Interviewer: How does a small protein grip a surface where greasy strand residues lie among acidic side chains? The target is Gp37 protein from Microbacterium, possibly one domain of it: MSGISQATGILAARDGVWEAVETATAHRGVEIDRYYAPPAEILATRWVAMEDVSVDPDLVNIGPRRQFDESIRIGISVGAWVAASGNREADGRAAFEAAYSILAEIQTHITQTDITLGGKVQWCLPGSMSTAGVQDPEGGGYVVEIQTEFVCAHRVRPT

The starting minibinder is: SRLILIKSKRIRRLYTIALRFLFLKKARASGTLDEDNREEQFEAFKSRYIHQYGPNSMIVEFQ

Backbone model:
Amino acid sequence: MSGISQATGILAARDGVWEAVETATAHRGVEIDRYYAPPAEILATRWVAMEDVSVDPDLVNIGPRRQFDESIRIGISVGAWVAASGNREADGRAAFEAAYSILAEIQTHITQTDITLGGKVQWCLPGSMSTAGVQDPEGGGYVVEIQTEFVCAHRVRPT
Amino acid sequence: SRLILIKSKRIRRLYTIALRFLFLKKARASGTLDEDNREEQFEAFKSRYIHQYGPNSMIVEFQ
């Protein structure tokens, strides 16, 4: 597979990103939980979850065989919780740094080692990012979550 | 109201995650965590927490 198939590449791209997440974060062992589908419960203080998928077809590449390019956006979320240290700003920074460290591992793995997601897509690059953080009112700890996407190029070639 | 507009679906989900870790921290420290009934214990904790602090306890979002 060279990022071309007879049908949309949604499943291939999503599974490719999932496999890259598993590979990039394998060194963390049990200190991270990975969710292929949204979990009912998050129990580890570090986690990655697969999120929404969207596709933008590009009809301008229609050739004699009616080929279509598609831009497939695979969402993920990456999160971390840190226990309160007595300094709320430091806790927020530590939680953000922990979440970003996980995301950076995934992004670096894809862009430097697995840009085609094992040949499932033509290329895969980091996309937009949105961060949110919360602290419980008792100051027990700080949660940061980064929602981001990977933009995958794929081509549909019907026979 | 303005408070409803601050409590987006994403922030409410993150708030629940933060409360769960608070619950786990407290339950482990007190030795009362029952792993077989963890979700039921958490729902009871969340209910008491809302009663104590109100349903619109402030959560700060940042980017």

Designer: It has to cover nonpolar surface without stranding charges away from water. All structures and effects here are computed predictions, judged at the interface, rather than measurements. Changed residues always belong to the binder, and the partners they touch to the target.

Interviewer: In the first helix, Arg20 forms a salt bridge with target Glu41; on a strand, Glu61 grazes Gly133. Which binds more strongly, R20A/E61Q or the start?

Designer: The start is predicted stronger. Gln61 meets Tyr142, but Ala20 makes no lasting contact and binder Arg10 loses its bridge to Glu145. Lost charge pairing probably contributes.

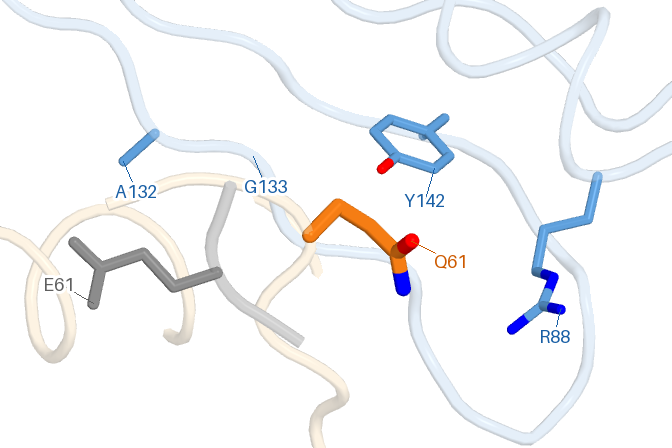
E61Q, old side chain gray and new orange, with target Gly133 and Tyr142 in blue. Each close-up shows one of several predicted models, with close polar atoms joined by dashes; the text counts only contacts that most of the models share.

Interviewer: First-helix Arg10 hydrogen-bonds to Ser130 and Glu145. In the second helix, Arg38 pairs with Glu41, and Glu39 sits near that same acid. Does R10F/R38I/E39K improve binding?

Designer: No, a predicted regression. Phe10 lies against Ala132 and Gln147, while the other two only skim Glu41. A likely cost is that phenylalanine's ring cannot supply arginine's hydrogen bonds.

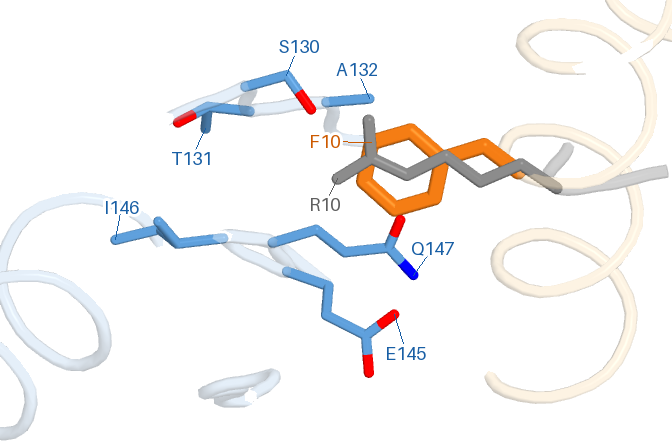
R10F beside target Ser130, Glu145 and Gln147.

Interviewer: First-helix Ala18 brushes Val134, Asp136 and Val143. Does A18Y/R38I, which also replaces a Glu41 partner, lose affinity?

Designer: Yes, predicted affinity is lost. Tyr18 hydrogen-bonds to the Gly140 backbone, but Ile38 disengages and contacts with target Pro137 and Glu138 are lost. The ring may crowd that loop.

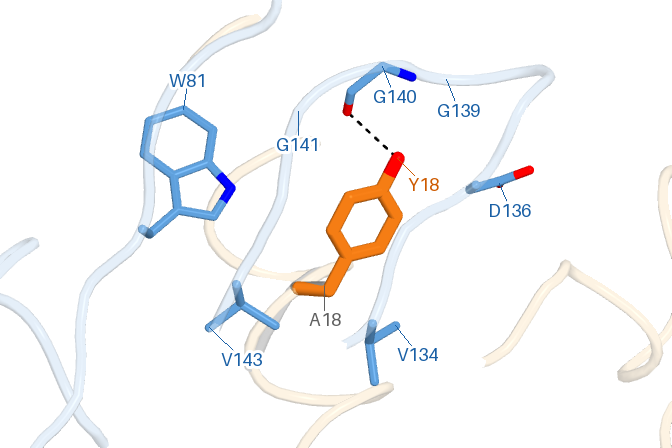
A18Y with target Val134, Asp136 and Gly140.

Interviewer: First-helix Tyr15 rests on Pro137. Would R10A/Y15N/R20I, also replacing the arginines at target Glu145 and Glu41, hurt?

Designer: Yes, it's predicted to hurt badly. No reliable binding arrangement emerges, perhaps because several anchors go together.

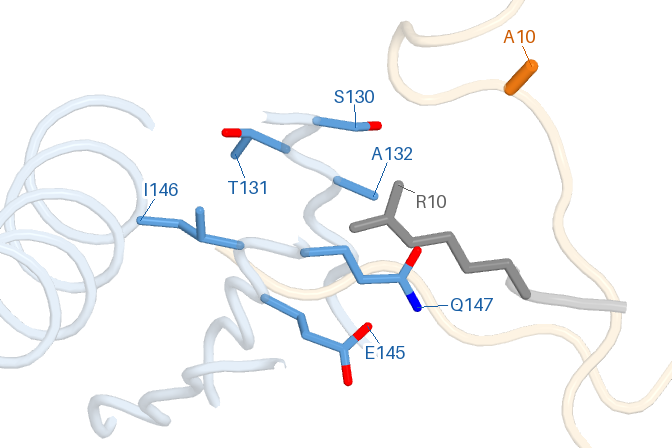
R10A laid onto the earlier pose, near target Ser130 and Glu145.

Interviewer: Arg38 bridges to Glu41, second-helix Tyr49 covers Pro137 and Glu138, and strand residue Val60 grazes Gly133 and Val134. How does R38F/Y49L/V60Y rank against the start?

Designer: They look equivalent in the prediction, so the start stays. All three new side chains make only glancing contact, suggesting the old ones are dispensable here.

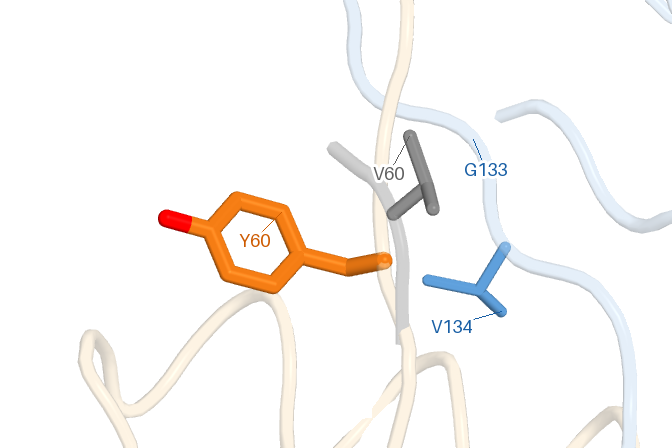
V60Y near target Gly133 and Val134.

Interviewer: Does R10T/R38K, changing partners of target Glu145 and Glu41, improve binding?

Designer: No, a large predicted regression, with no trustworthy placement. Lysine keeps the charge, so suspicion falls on threonine's short reach.

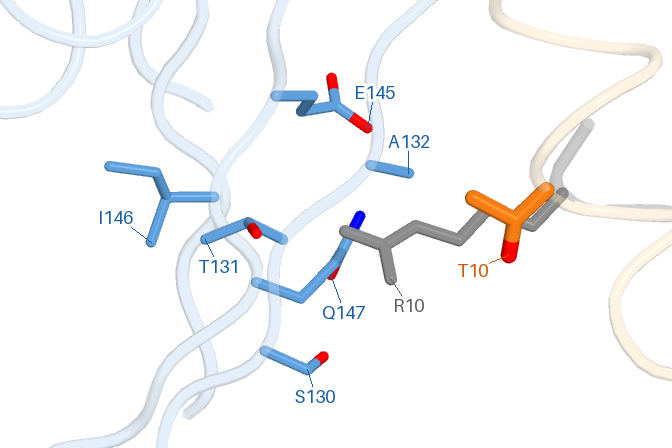
R10T with target Ser130 and Glu145.

Interviewer: In the first helix, Ile17 touches Ile42, Trp47 and Val143, while Phe21 sits among Leu43, Ala44, Thr45, Trp47 and Trp81. Does I17L/F21N/R38H lose affinity?

Designer: Yes, the expected loss is large, and the binder's position is uncertain. Polar asparagine probably suits that greasy patch poorly, though it isn't tested alone.

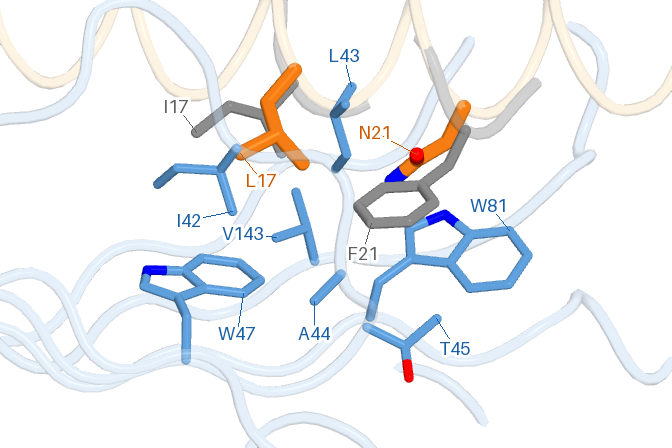
F21N and I17L with target Ile42, Trp47 and Trp81.

Interviewer: Would Y15F/F21A, altering the rings on that patch and on target Pro137, hurt?

Designer: Yes, it should hurt. Phe15 moves to Val134, and Ala21 retains only Trp81. A methyl group likely leaves the patch underfilled.

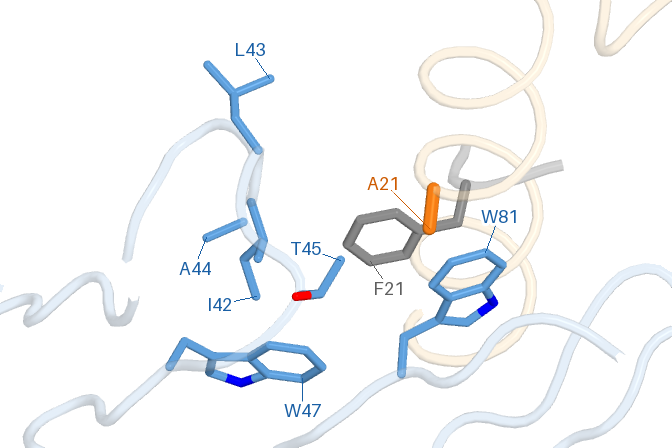
F21A beside target Leu43, Trp47 and Trp81.

Interviewer: Arg10 bonds to the target backbone, and first-helix Leu19 skims Asp136. Which is stronger, R10N/L19Y or the start?

Designer: The start, by a wide predicted margin. The variant has no convincing bound structure. Asparagine can hydrogen-bond, but may be too short here.

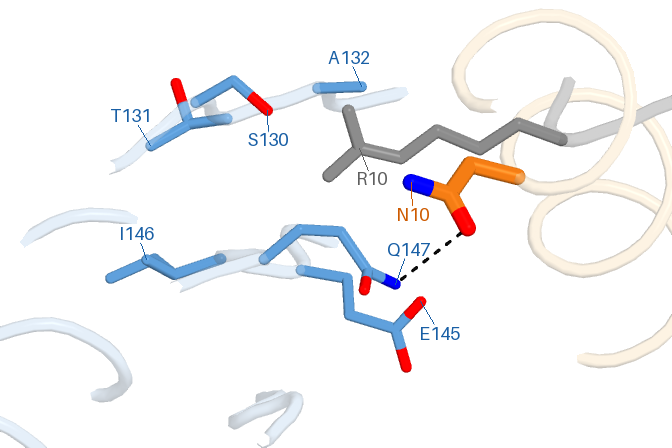
R10N near target Ser130 and Glu145.

Interviewer: Arg2, on the first strand, has no regular partner; Phe21 touches both target tryptophans. Is R2F/F21L an improvement?

Designer: Yes, a predicted improvement, and it becomes the best design so far. Phe2 stays unengaged. Leu21 keeps Leu43, Ala44 and Trp81, while binder Leu22 gains Gly139 and Gly140, and binder Leu24 gains Leu43. A smaller hydrophobe may let the helix settle better.

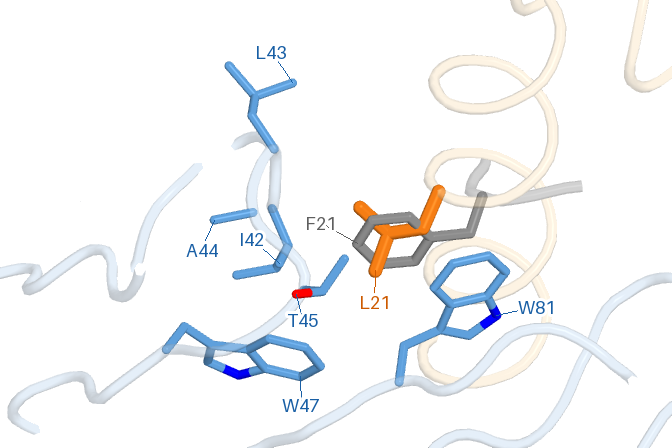
F21L with target Leu43, Ala44 and Trp81.

Interviewer: Now Ile17 touches Ile42 and Trp47, Arg20 pairs with Glu41, and Leu24 meets Leu43. Does I17R/R20M/L24V lose affinity?

Designer: Yes, modelled affinity falls sharply, leaving no dependable pose. Putting a charge on nonpolar surface while removing a salt bridge could explain it.

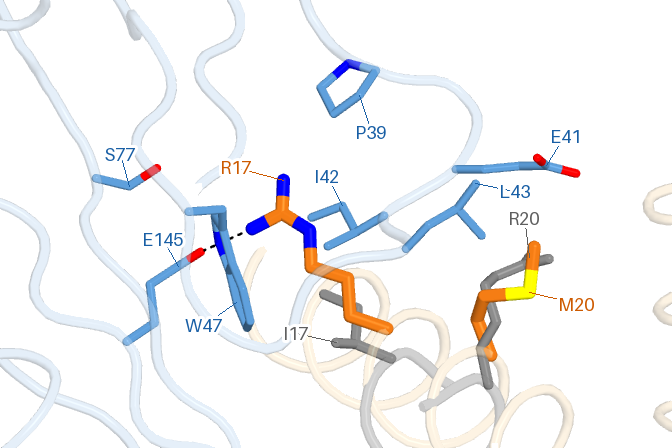
I17R and R20M near target Glu41, Ile42 and Trp47.

Interviewer: Phe2 and loop residue Asn37 lack steady partners, while Tyr53, on a strand, leans on Glu138. Would F2R/N37K/Y53Q hurt?

Designer: No, it's predicted to help greatly, and is carried forward. None of the new residues holds the target. The binder shifts, bringing its Arg10 onto Thr131, Leu14 onto Val143 and Tyr15 onto Pro137, though Arg10 loses its salt bridge. The contacts don't reveal which change is responsible.

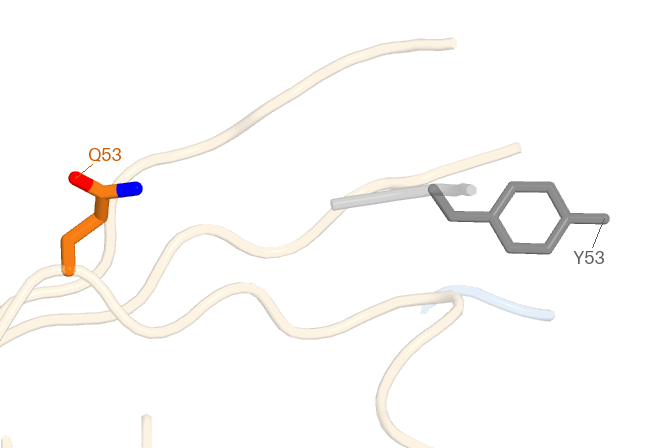
Y53Q, with the old binder laid onto the new pose and no target residue near enough to draw.

Interviewer: Along the first helix, Arg13 pairs with Glu145, Leu14 covers Ala132, Val134 and Val143, and Lys25 lies on Trp81 and Ala83. Rank R13A/L14S/K25R against the best design so far.

Designer: The variant is predicted far weaker and cannot be placed reliably. Losing both a salt bridge and leucine's nonpolar cover is a plausible cause.

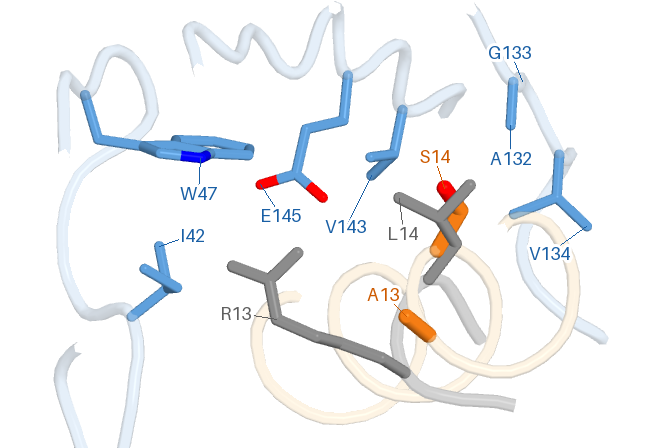
L14S and R13A with target Val134, Val143 and Glu145.

Interviewer: Tyr15 now touches Val134 and Pro137, while Leu21 and Lys25 share Trp81. Does Y15F/L21F/K25Q improve binding?

Designer: No, a large computed regression. Phe15 keeps both partners and Phe21 adds Ile42 and Thr45, but Gln25 hardly reaches Trp81, and binder Leu14 and Ala18 leave Val143. Extra bulk at 21 may unseat the helix, and lysine's long chain may be missed.

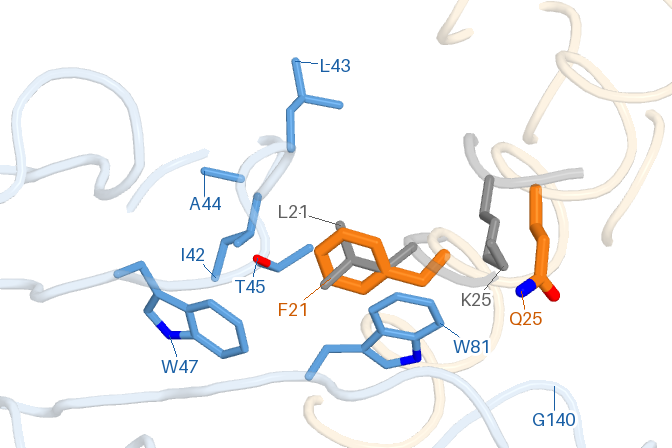
L21F and K25Q beside target Leu43 and Trp81.

Interviewer: Leu21 and Arg38 both touch Leu43. Does L21F/R38V lose affinity?

Designer: Yes, a loss is predicted. Val38 disengages. Phe21 again touches more, yet binder Tyr15, Ala18 and Leu19 each lose a contact, consistent with the ring disturbing its neighbours' fit.

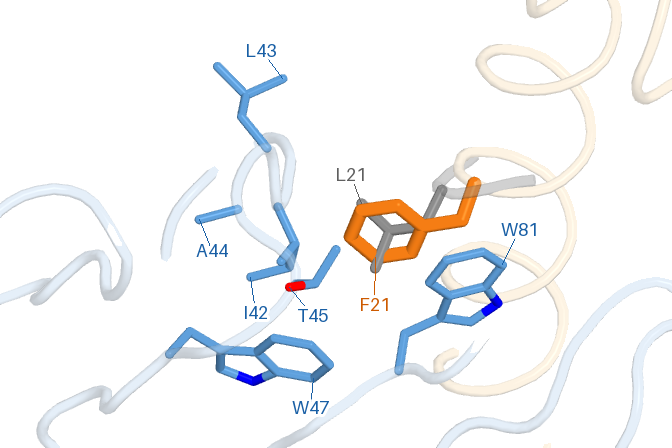
L21F with target Ile42, Thr45 and Trp81.

Interviewer: Lys37 and Gln53 have no stable partners, while Arg38 bridges to Glu41. Would K37N/R38E/Q53D hurt?

Designer: No, no real effect is predicted, so the best design so far stays. Asn37 and Asp53 remain free, and Glu38 just brushes Leu43. That bridge seems to contribute little.

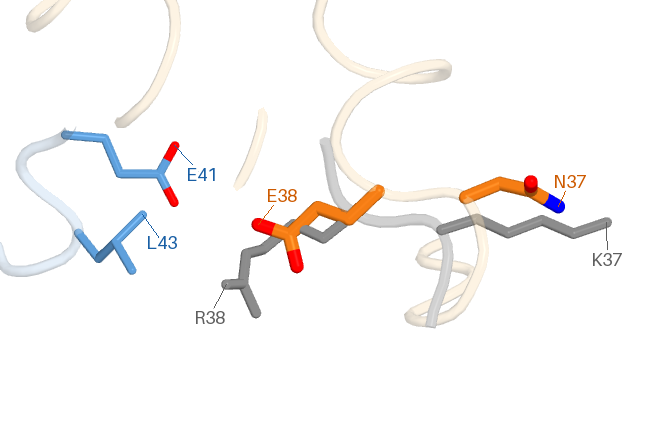
R38E and K37N near target Glu41 and Leu43.

Interviewer: Tyr15 spans Val134 and Pro137; second-helix Arg48 has no lasting contact. Which is stronger, Y15A/R48K or the best design so far?

Designer: The latter is predicted far stronger. Lys48 stays unengaged, Ala15 only grazes Val134, and the binder shifts. The ring probably helps set its orientation.

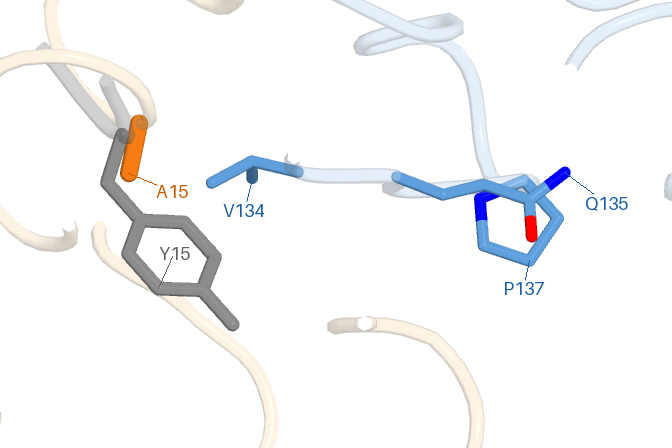
Y15A with target Val134, Gln135 and Pro137.

Interviewer: Arg10 bonds to Ser130 and Glu145, Leu14 covers the target strands, and first-helix Arg28 skims Leu43. Is R10T/L14F/R28Q an improvement?

Designer: No, a large predicted regression, without a credible pose. Threonine likely cannot reach arginine's partners, and Phe14 may crowd the strands.

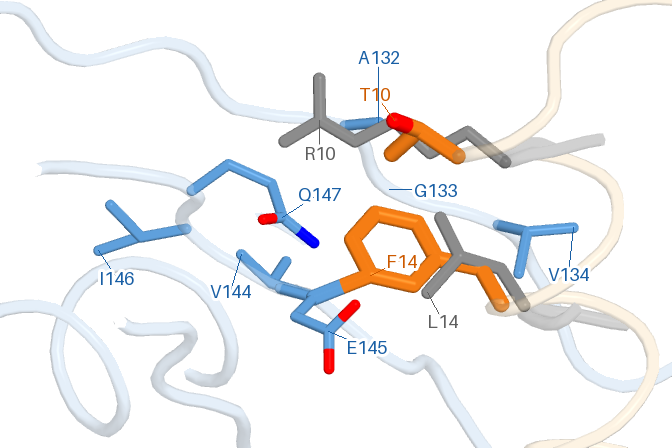
L14F and R10T beside target Ala132, Val134 and Glu145.

Interviewer: Which design comes out best overall?

Designer: The one from round twelve, which differs from the start by F21L/N37K/Y53Q and is predicted to bind far better, with a confidently modelled interface: SRLILIKSKRIRRLYTIALRLLFLKKARASGTLDEDKREEQFEAFKSRYIHQQGPNSMIVEFQ

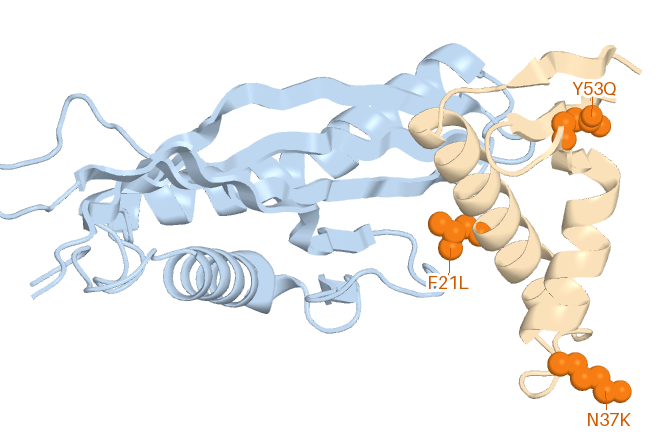
The final complex, target pale blue and binder pale orange, with side chains that differ from the start as orange spheres.

Interviewer: What does this target want from a binder?

Designer: The predictions favor a well-seated helix, although every round combines changes, so individual roles are inferred. Binder position 10 wants arginine's long reach to the Ser130 and Glu145 backbone. Aliphatic Leu14 and Ile17 cover nonpolar surface, Tyr15 lays a ring on Val134 and Pro137, and position 21 prefers a medium hydrophobe against Leu43 and Trp81. Around these, binder Arg13 and Arg20 pair with Glu145 and Glu41, and Lys25 rests on Trp81. Position 38 looks tolerant.

The predictions disfavor replacing Arg10, putting polar side chains at 14, 17 or 21, shrinking 15 or 21 to alanine, and placing rings at 18 or 21. Extra contacts at one position seem worth little if the rest of the helix loses its fit.